A helical minibinder against a DUF523 domain-containing protein

The starting design is a 68-residue minibinder that lays two helices against its target, a DUF523 domain-containing protein. All structures and binding effects described here are predicted by computation, with no experimental measurement behind them.

Target sequence: MLRAKKLVLLSHCLLNVNAKVGGLANYSGAQEELISYLVQKGFGIIQLPCPEMGCGGARRWGQTRQQLDTPFFRDYCQKIFRPIMHQVIDYISNGYELVALIGINSSPSCGVNITCSAASWGGELHNWSSIESITQELELIPYPGVFMEQIIISLEVKDIKIPLLAVDEADPASSLSEIKLFLEGEV

Starting binder sequence: NPDLIDPELLKPPEDYRDYRERASILHLELAKASDPEEGWEIHDYIRQLHRRAIEASLRKKREREAQQ

On the binder's first helix, Y16 and Y19 pack against target P163 and F182, and R20 forms a salt bridge with target E97. Further along, L30 rests on target N113 and the P142 to P144 loop. On the second helix, W40 covers target I114, I141 and P142, H43 hydrogen-bonds to target N113, and H50, A53, I54 and S57 gather around target F182.

The first mutant is Y16M, and predicted binding is greatly improved. The tyrosine hydrogen-bonded to the backbone of target V99 and touched P163, F182 and E186, while methionine keeps only the last two. A flexible side chain may let the helix settle more comfortably, since binder A31 and H43 gain packing on target P144 and N113, respectively. This becomes the running best.

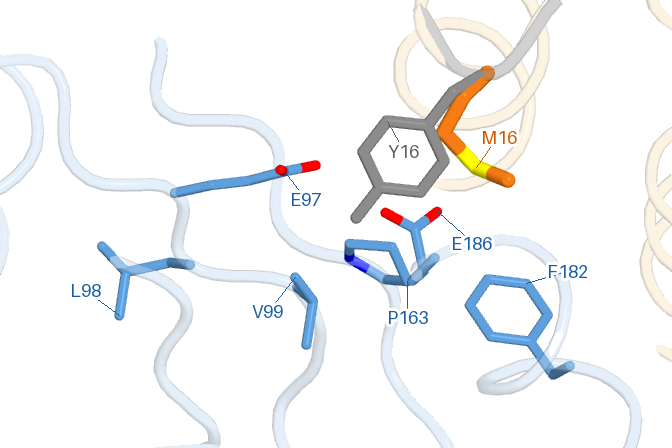
Y16M near target V99, P163, F182 and E186, with the old side chain gray, the new one orange and target residues blue. Throughout, dashed lines are the polar contacts of just the one model drawn; the text follows the consensus of the predictions, so the two can differ.

Y19M with I54F is strongly disfavored by the calculation, which finds no reliable placement for the binder. Y19 lay on target P163 and F182, and I54 on target L181 and F182. Losing one ring and adding another could spoil the fit around F182, but the two effects cannot be separated. Neither replacement is kept.

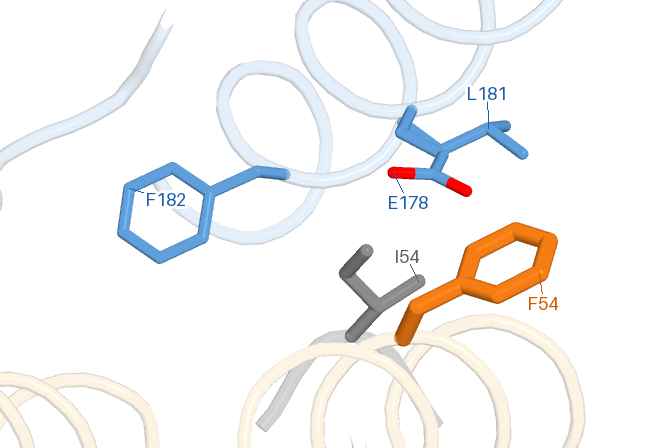
I54F beside target E178, L181 and F182.

Combining E21K and W40Y gives much lower predicted affinity, again without a dependable model of the complex. Binder E21 sat against target K161, where a lysine would bring like charges together. Tyrosine also offers less surface than tryptophan to target I114, I141 and P142. Either could be responsible, and the running best stands.

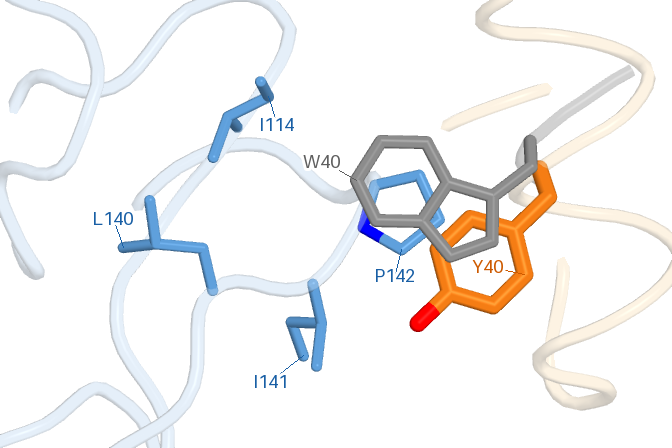
W40Y with target I114, L140, I141 and P142.

A31L together with A53K is predicted to be beneficial. Leucine preserves the backbone hydrogen bond to target Y143 and extends the packing from P144 to Y143 and E149. Where A53 only grazed target F182, lysine lays its aliphatic stem on the ring and pairs with target E186, though binder K61 loses its salt bridge to target E184. This mutant alone cannot apportion the gain, and both replacements enter the running best.

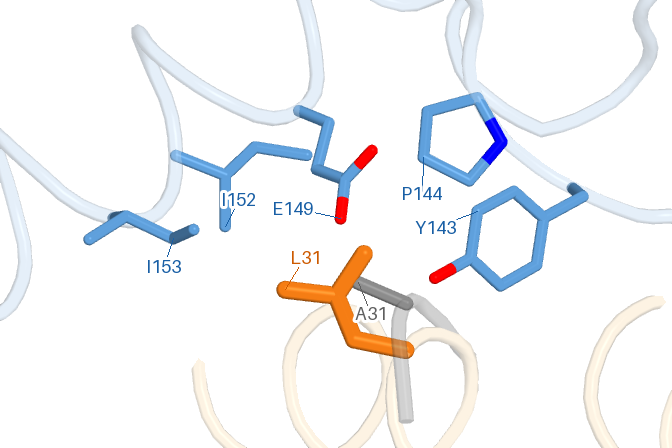
A31L among target Y143, P144, E149, I152 and I153.

With R20L, the design is predicted to bind far worse, and its position on the target becomes uncertain. The arginine paired with target E97, hydrogen-bonded to the backbones of L98 and K161, and packed on K161 and P163. Leucine could mimic some packing but none of that polar network, which probably explains the loss. R20 stays.

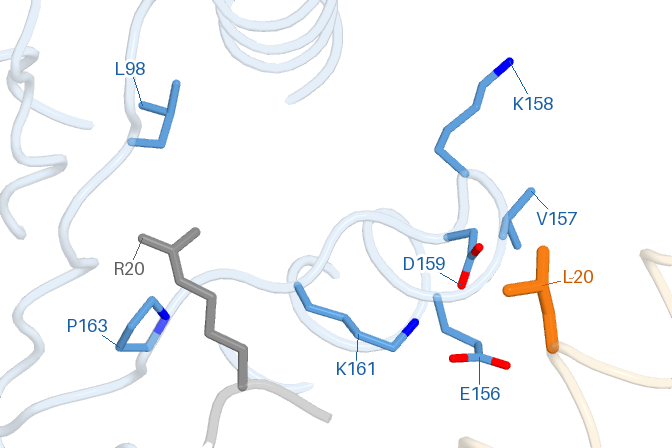
R20L, laid onto the earlier design's pose, near target L98, K161 and P163.

The pair H27E and W40F is predicted to be strongly deleterious. Glutamate still touches target L164, as histidine did, but puts a charge beside a hydrophobic side chain. Phenylalanine holds target P142 while losing I114 and I141. The shrunken footprint suggests that this patch needs the full indole, although H27E may share the blame. The pair is dropped.

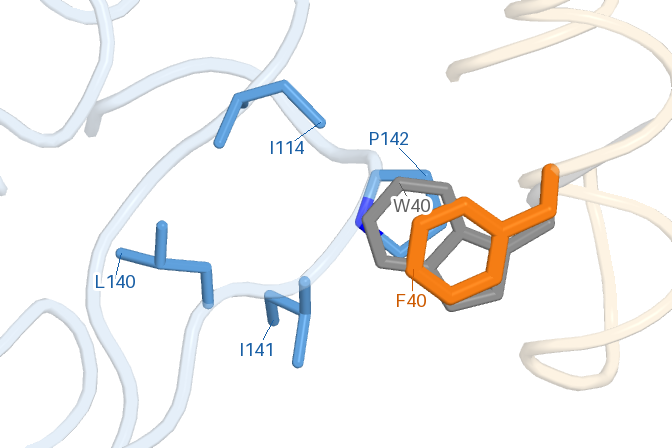
W40F against target I114, I141 and P142.

H50N leaves predicted binding essentially unchanged. Histidine packed on target F182, whereas asparagine merely brushes L164, L165 and F182. Elsewhere, binder M16 reaches target P163 and K53 hydrogen-bonds to the target F182 backbone, while R20 stops packing on target K161. These shifts may cancel, and the running best keeps H50.

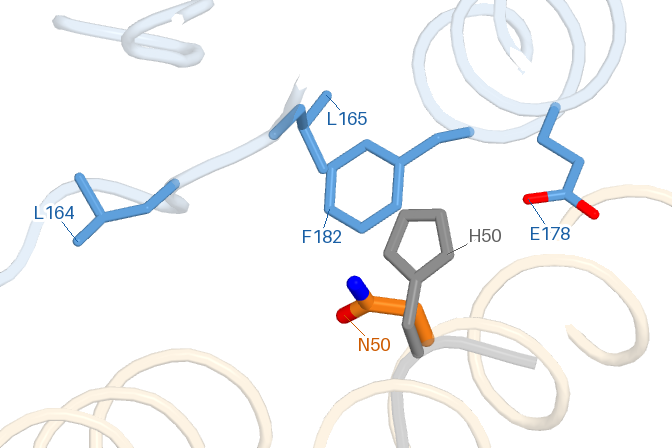
H50N near target L164, L165, E178 and F182.

For Y19A plus K53N, predicted binding is sharply reduced. Alanine makes no lasting contact where the tyrosine covered target P163 and F182, and asparagine stays on F182 but loses the salt bridge to target E186. Binder R20 also gives up its hydrogen bond to the target K161 backbone, while S57 gains one to that of G185. Both replacements remove plausible sources of binding, and neither is carried forward.

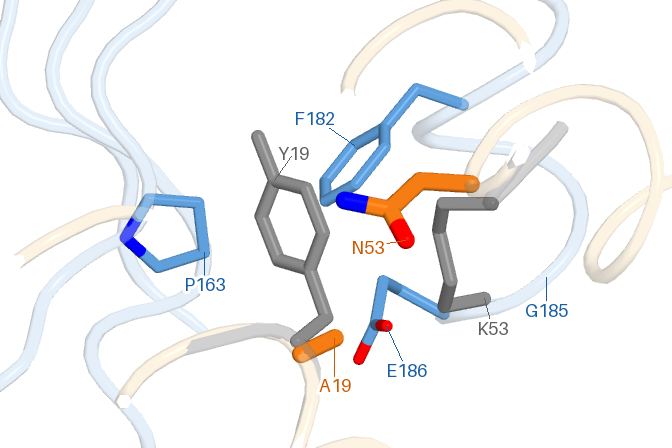
K53N and Y19A around target P163, F182, G185 and E186.

R20H with L31V is disfavored by the calculation. Histidine packs along target K161, I162 and P163 but, like leucine, does not supply arginine's salt bridge or backbone hydrogen bonds. Valine keeps the hydrogen bond to target Y143 and shifts its packing from Y143 and P144 to E149 and I152. Binder M16 and H50 also come off target F182, and E21 off target K161. The lost arginine is a likely cause, though not isolated here, and the running best is retained.

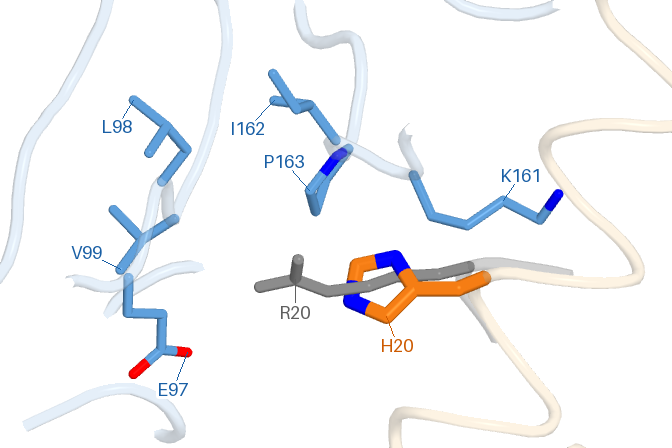
R20H with target E97, L98, K161, I162 and P163.

On its own, H43V is predicted to be neutral. Valine gives up the hydrogen bond to target N113 and the contact with I114, packing instead on N113 and P142. Binder L31 meanwhile loses its hydrogen bond to target Y143 and its contact with E149. A small hydrophobic group seems to serve about as well as histidine, but the replacement is not adopted at this point.

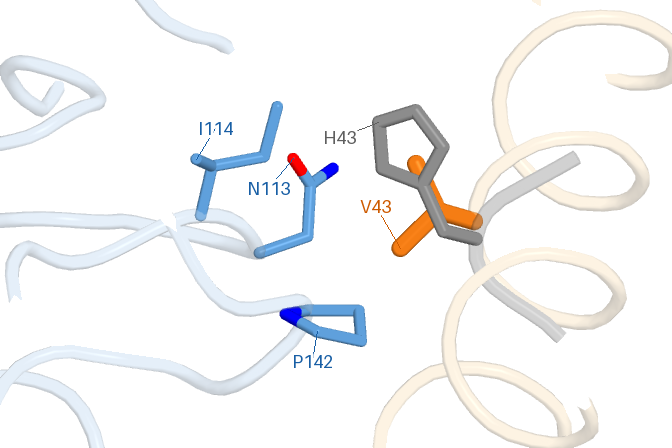
H43V beside target N113, I114 and P142.

The reversion L31A has little effect on predicted affinity. Packing on target Y143, P144 and E149 disappears, while the backbone hydrogen bond to Y143 survives. The leucine side chain therefore seems to add little, which points to A53K as the main source of the earlier joint gain. The running best keeps L31.

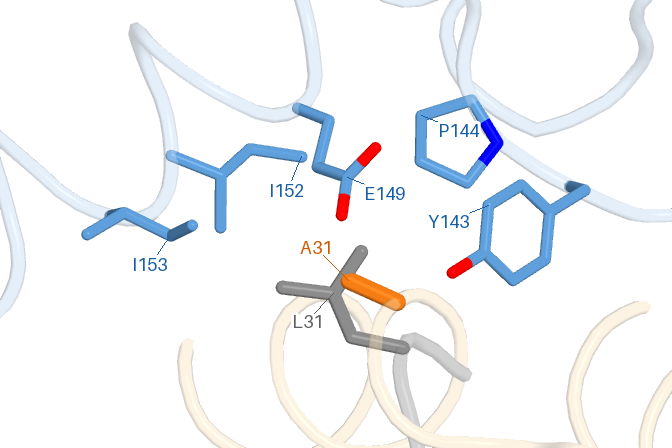
L31A near target Y143, P144 and E149.

L30N and H43K together are predicted to bind much worse, with no trustworthy docking arrangement. L30 fitted against target N113, P142, Y143 and P144, and H43 against target N113 and I114. Placing an amide and a charge on this largely nonpolar surface probably costs both packing and desolvation, in unknown shares. Both are discarded.

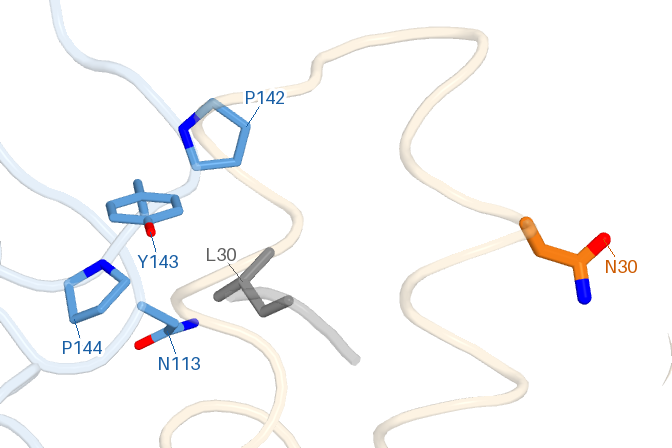
L30N, laid onto the earlier design's pose, with target N113, P142, Y143 and P144.

When H43V is paired with Y45A, predicted affinity is higher. Valine again trades the hydrogen bond to target N113 and the I114 contact for packing on N113 and P142, and binder L31 loses touch with target E149. Position 45 makes no persistent target contact as tyrosine or alanine. Since H43V alone was neutral, the gain seems to need Y45A, by itself or in combination, but the contacts do not explain it. Both replacements join the running best.

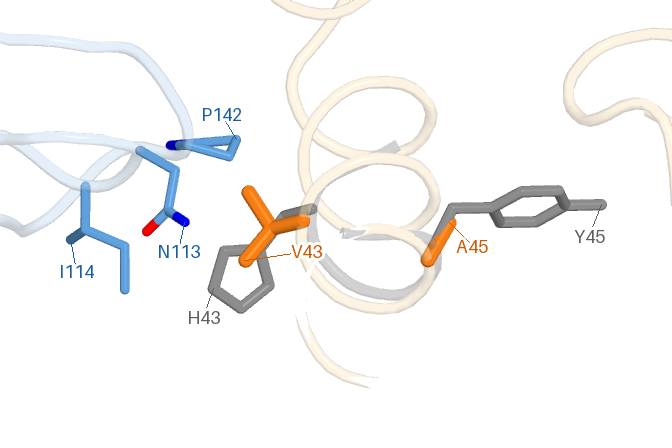
H43V and Y45A, shown with target N113, I114 and P142.

E21D with P36K is neither favored nor disfavored by the calculation. Aspartate keeps the packing and salt bridge that glutamate now makes with target K161. Lysine, replacing a proline that hardly reached target P142, packs on I141 and P142 and pairs with E139. An exposed ion pair may be worth little in competition with water, and the running best does not change.

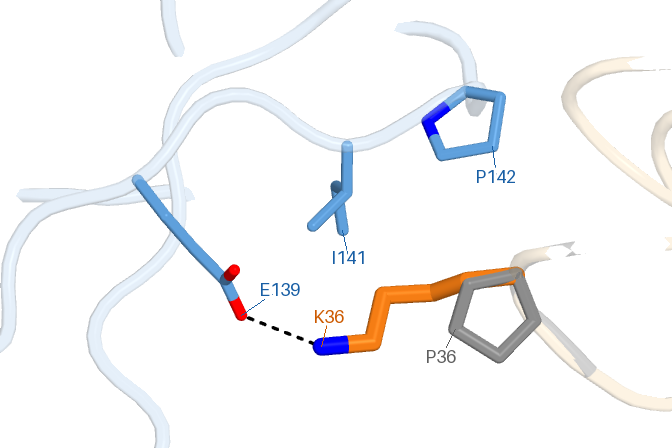
P36K near target E139, I141 and P142.

Predicted binding is also about the same with S24Q and H50M. Glutamine stays on target K161 and adds a hydrogen bond to the I160 backbone, and methionine spreads from target F182 onto L165 and E178. The loss of the salt bridge between binder E21 and target K161 may offset these additions. Neither replacement is taken up.

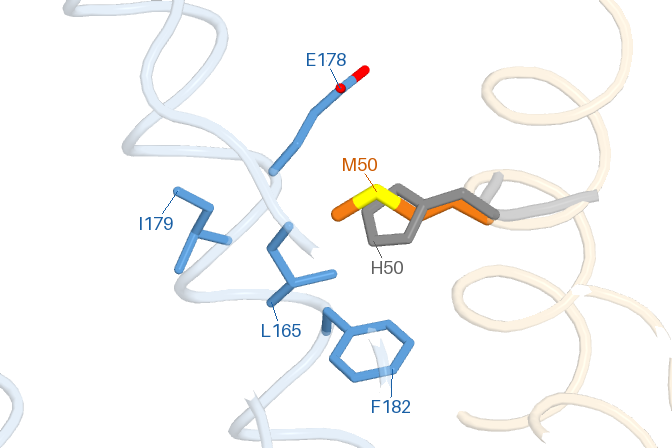
H50M among target L165, E178, I179 and F182.

Y19N combined with L31I is predicted to be deleterious. Asparagine loses target P163 and only skims F182, and binder M16 leaves that ring too. Isoleucine keeps the backbone hydrogen bond to target Y143 and packs on P144, E149 and I152. Binder R20 and K53 gain salt bridges to target E186, and K53 a hydrogen bond to the F182 backbone, while E21 loses its bridge to target K161. Given that position 31 tolerated alanine, the missing tyrosine is the likelier cause. The pair is left out.

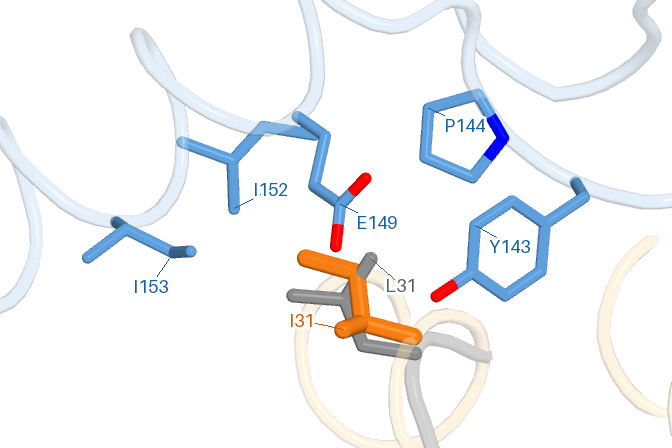
L31I with target Y143, P144, E149 and I152.

The best design overall carries Y16M, A31L, H43V, Y45A and A53K. It is predicted to bind far better than the starting design, with a confidently modelled interface.

Final binder sequence: NPDLIDPELLKPPEDMRDYRERASILHLELLKASDPEEGWEIVDAIRQLHRRKIEASLRKKREREAQQ

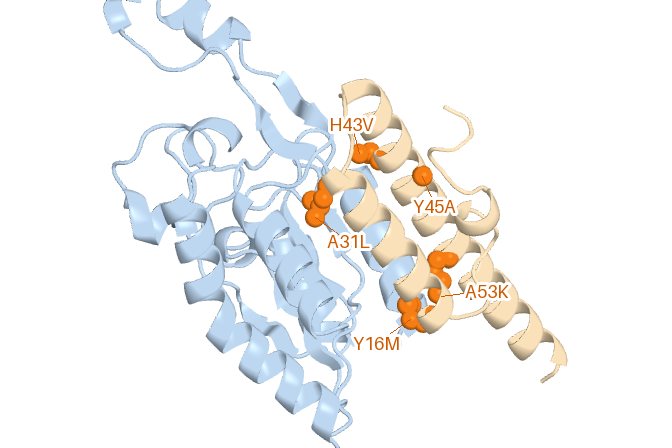
The whole final complex, with the target pale blue, the binder pale orange and side chains that differ from the start as orange spheres.

The predictions favor a binder that covers two nonpolar patches and secures the loops beside them with arginine. At target P163 and F182, they favor methionine over tyrosine at binder position 16, with Y19, I54 and K53 around the phenylalanine ring. The lysine's salt bridge to target E186 comes and goes and is absent from the final model, so its packing may matter as much as its charge. At target N113, I114 and I141 to P144, they favor L30 and the broad ring of W40, with valine at 43 alongside alanine at the noncontacting position 45. Binder R20 supplies the reach and hydrogen-bond donors for target E97 and the nearby backbone, and either acid at 21 suits target K161.

Binder positions 31 and 50 look tolerant, and extra contacts from 24 and 36 bring no net predicted gain. The clearest thing to avoid is replacing R20. Smaller side chains at 19 or 40, a polar one at 30, lysine at 21 or 43, glutamate at 27, asparagine at 53 and phenylalanine at 54 also appear only in mutants predicted to bind worse, although each was tested alongside another replacement.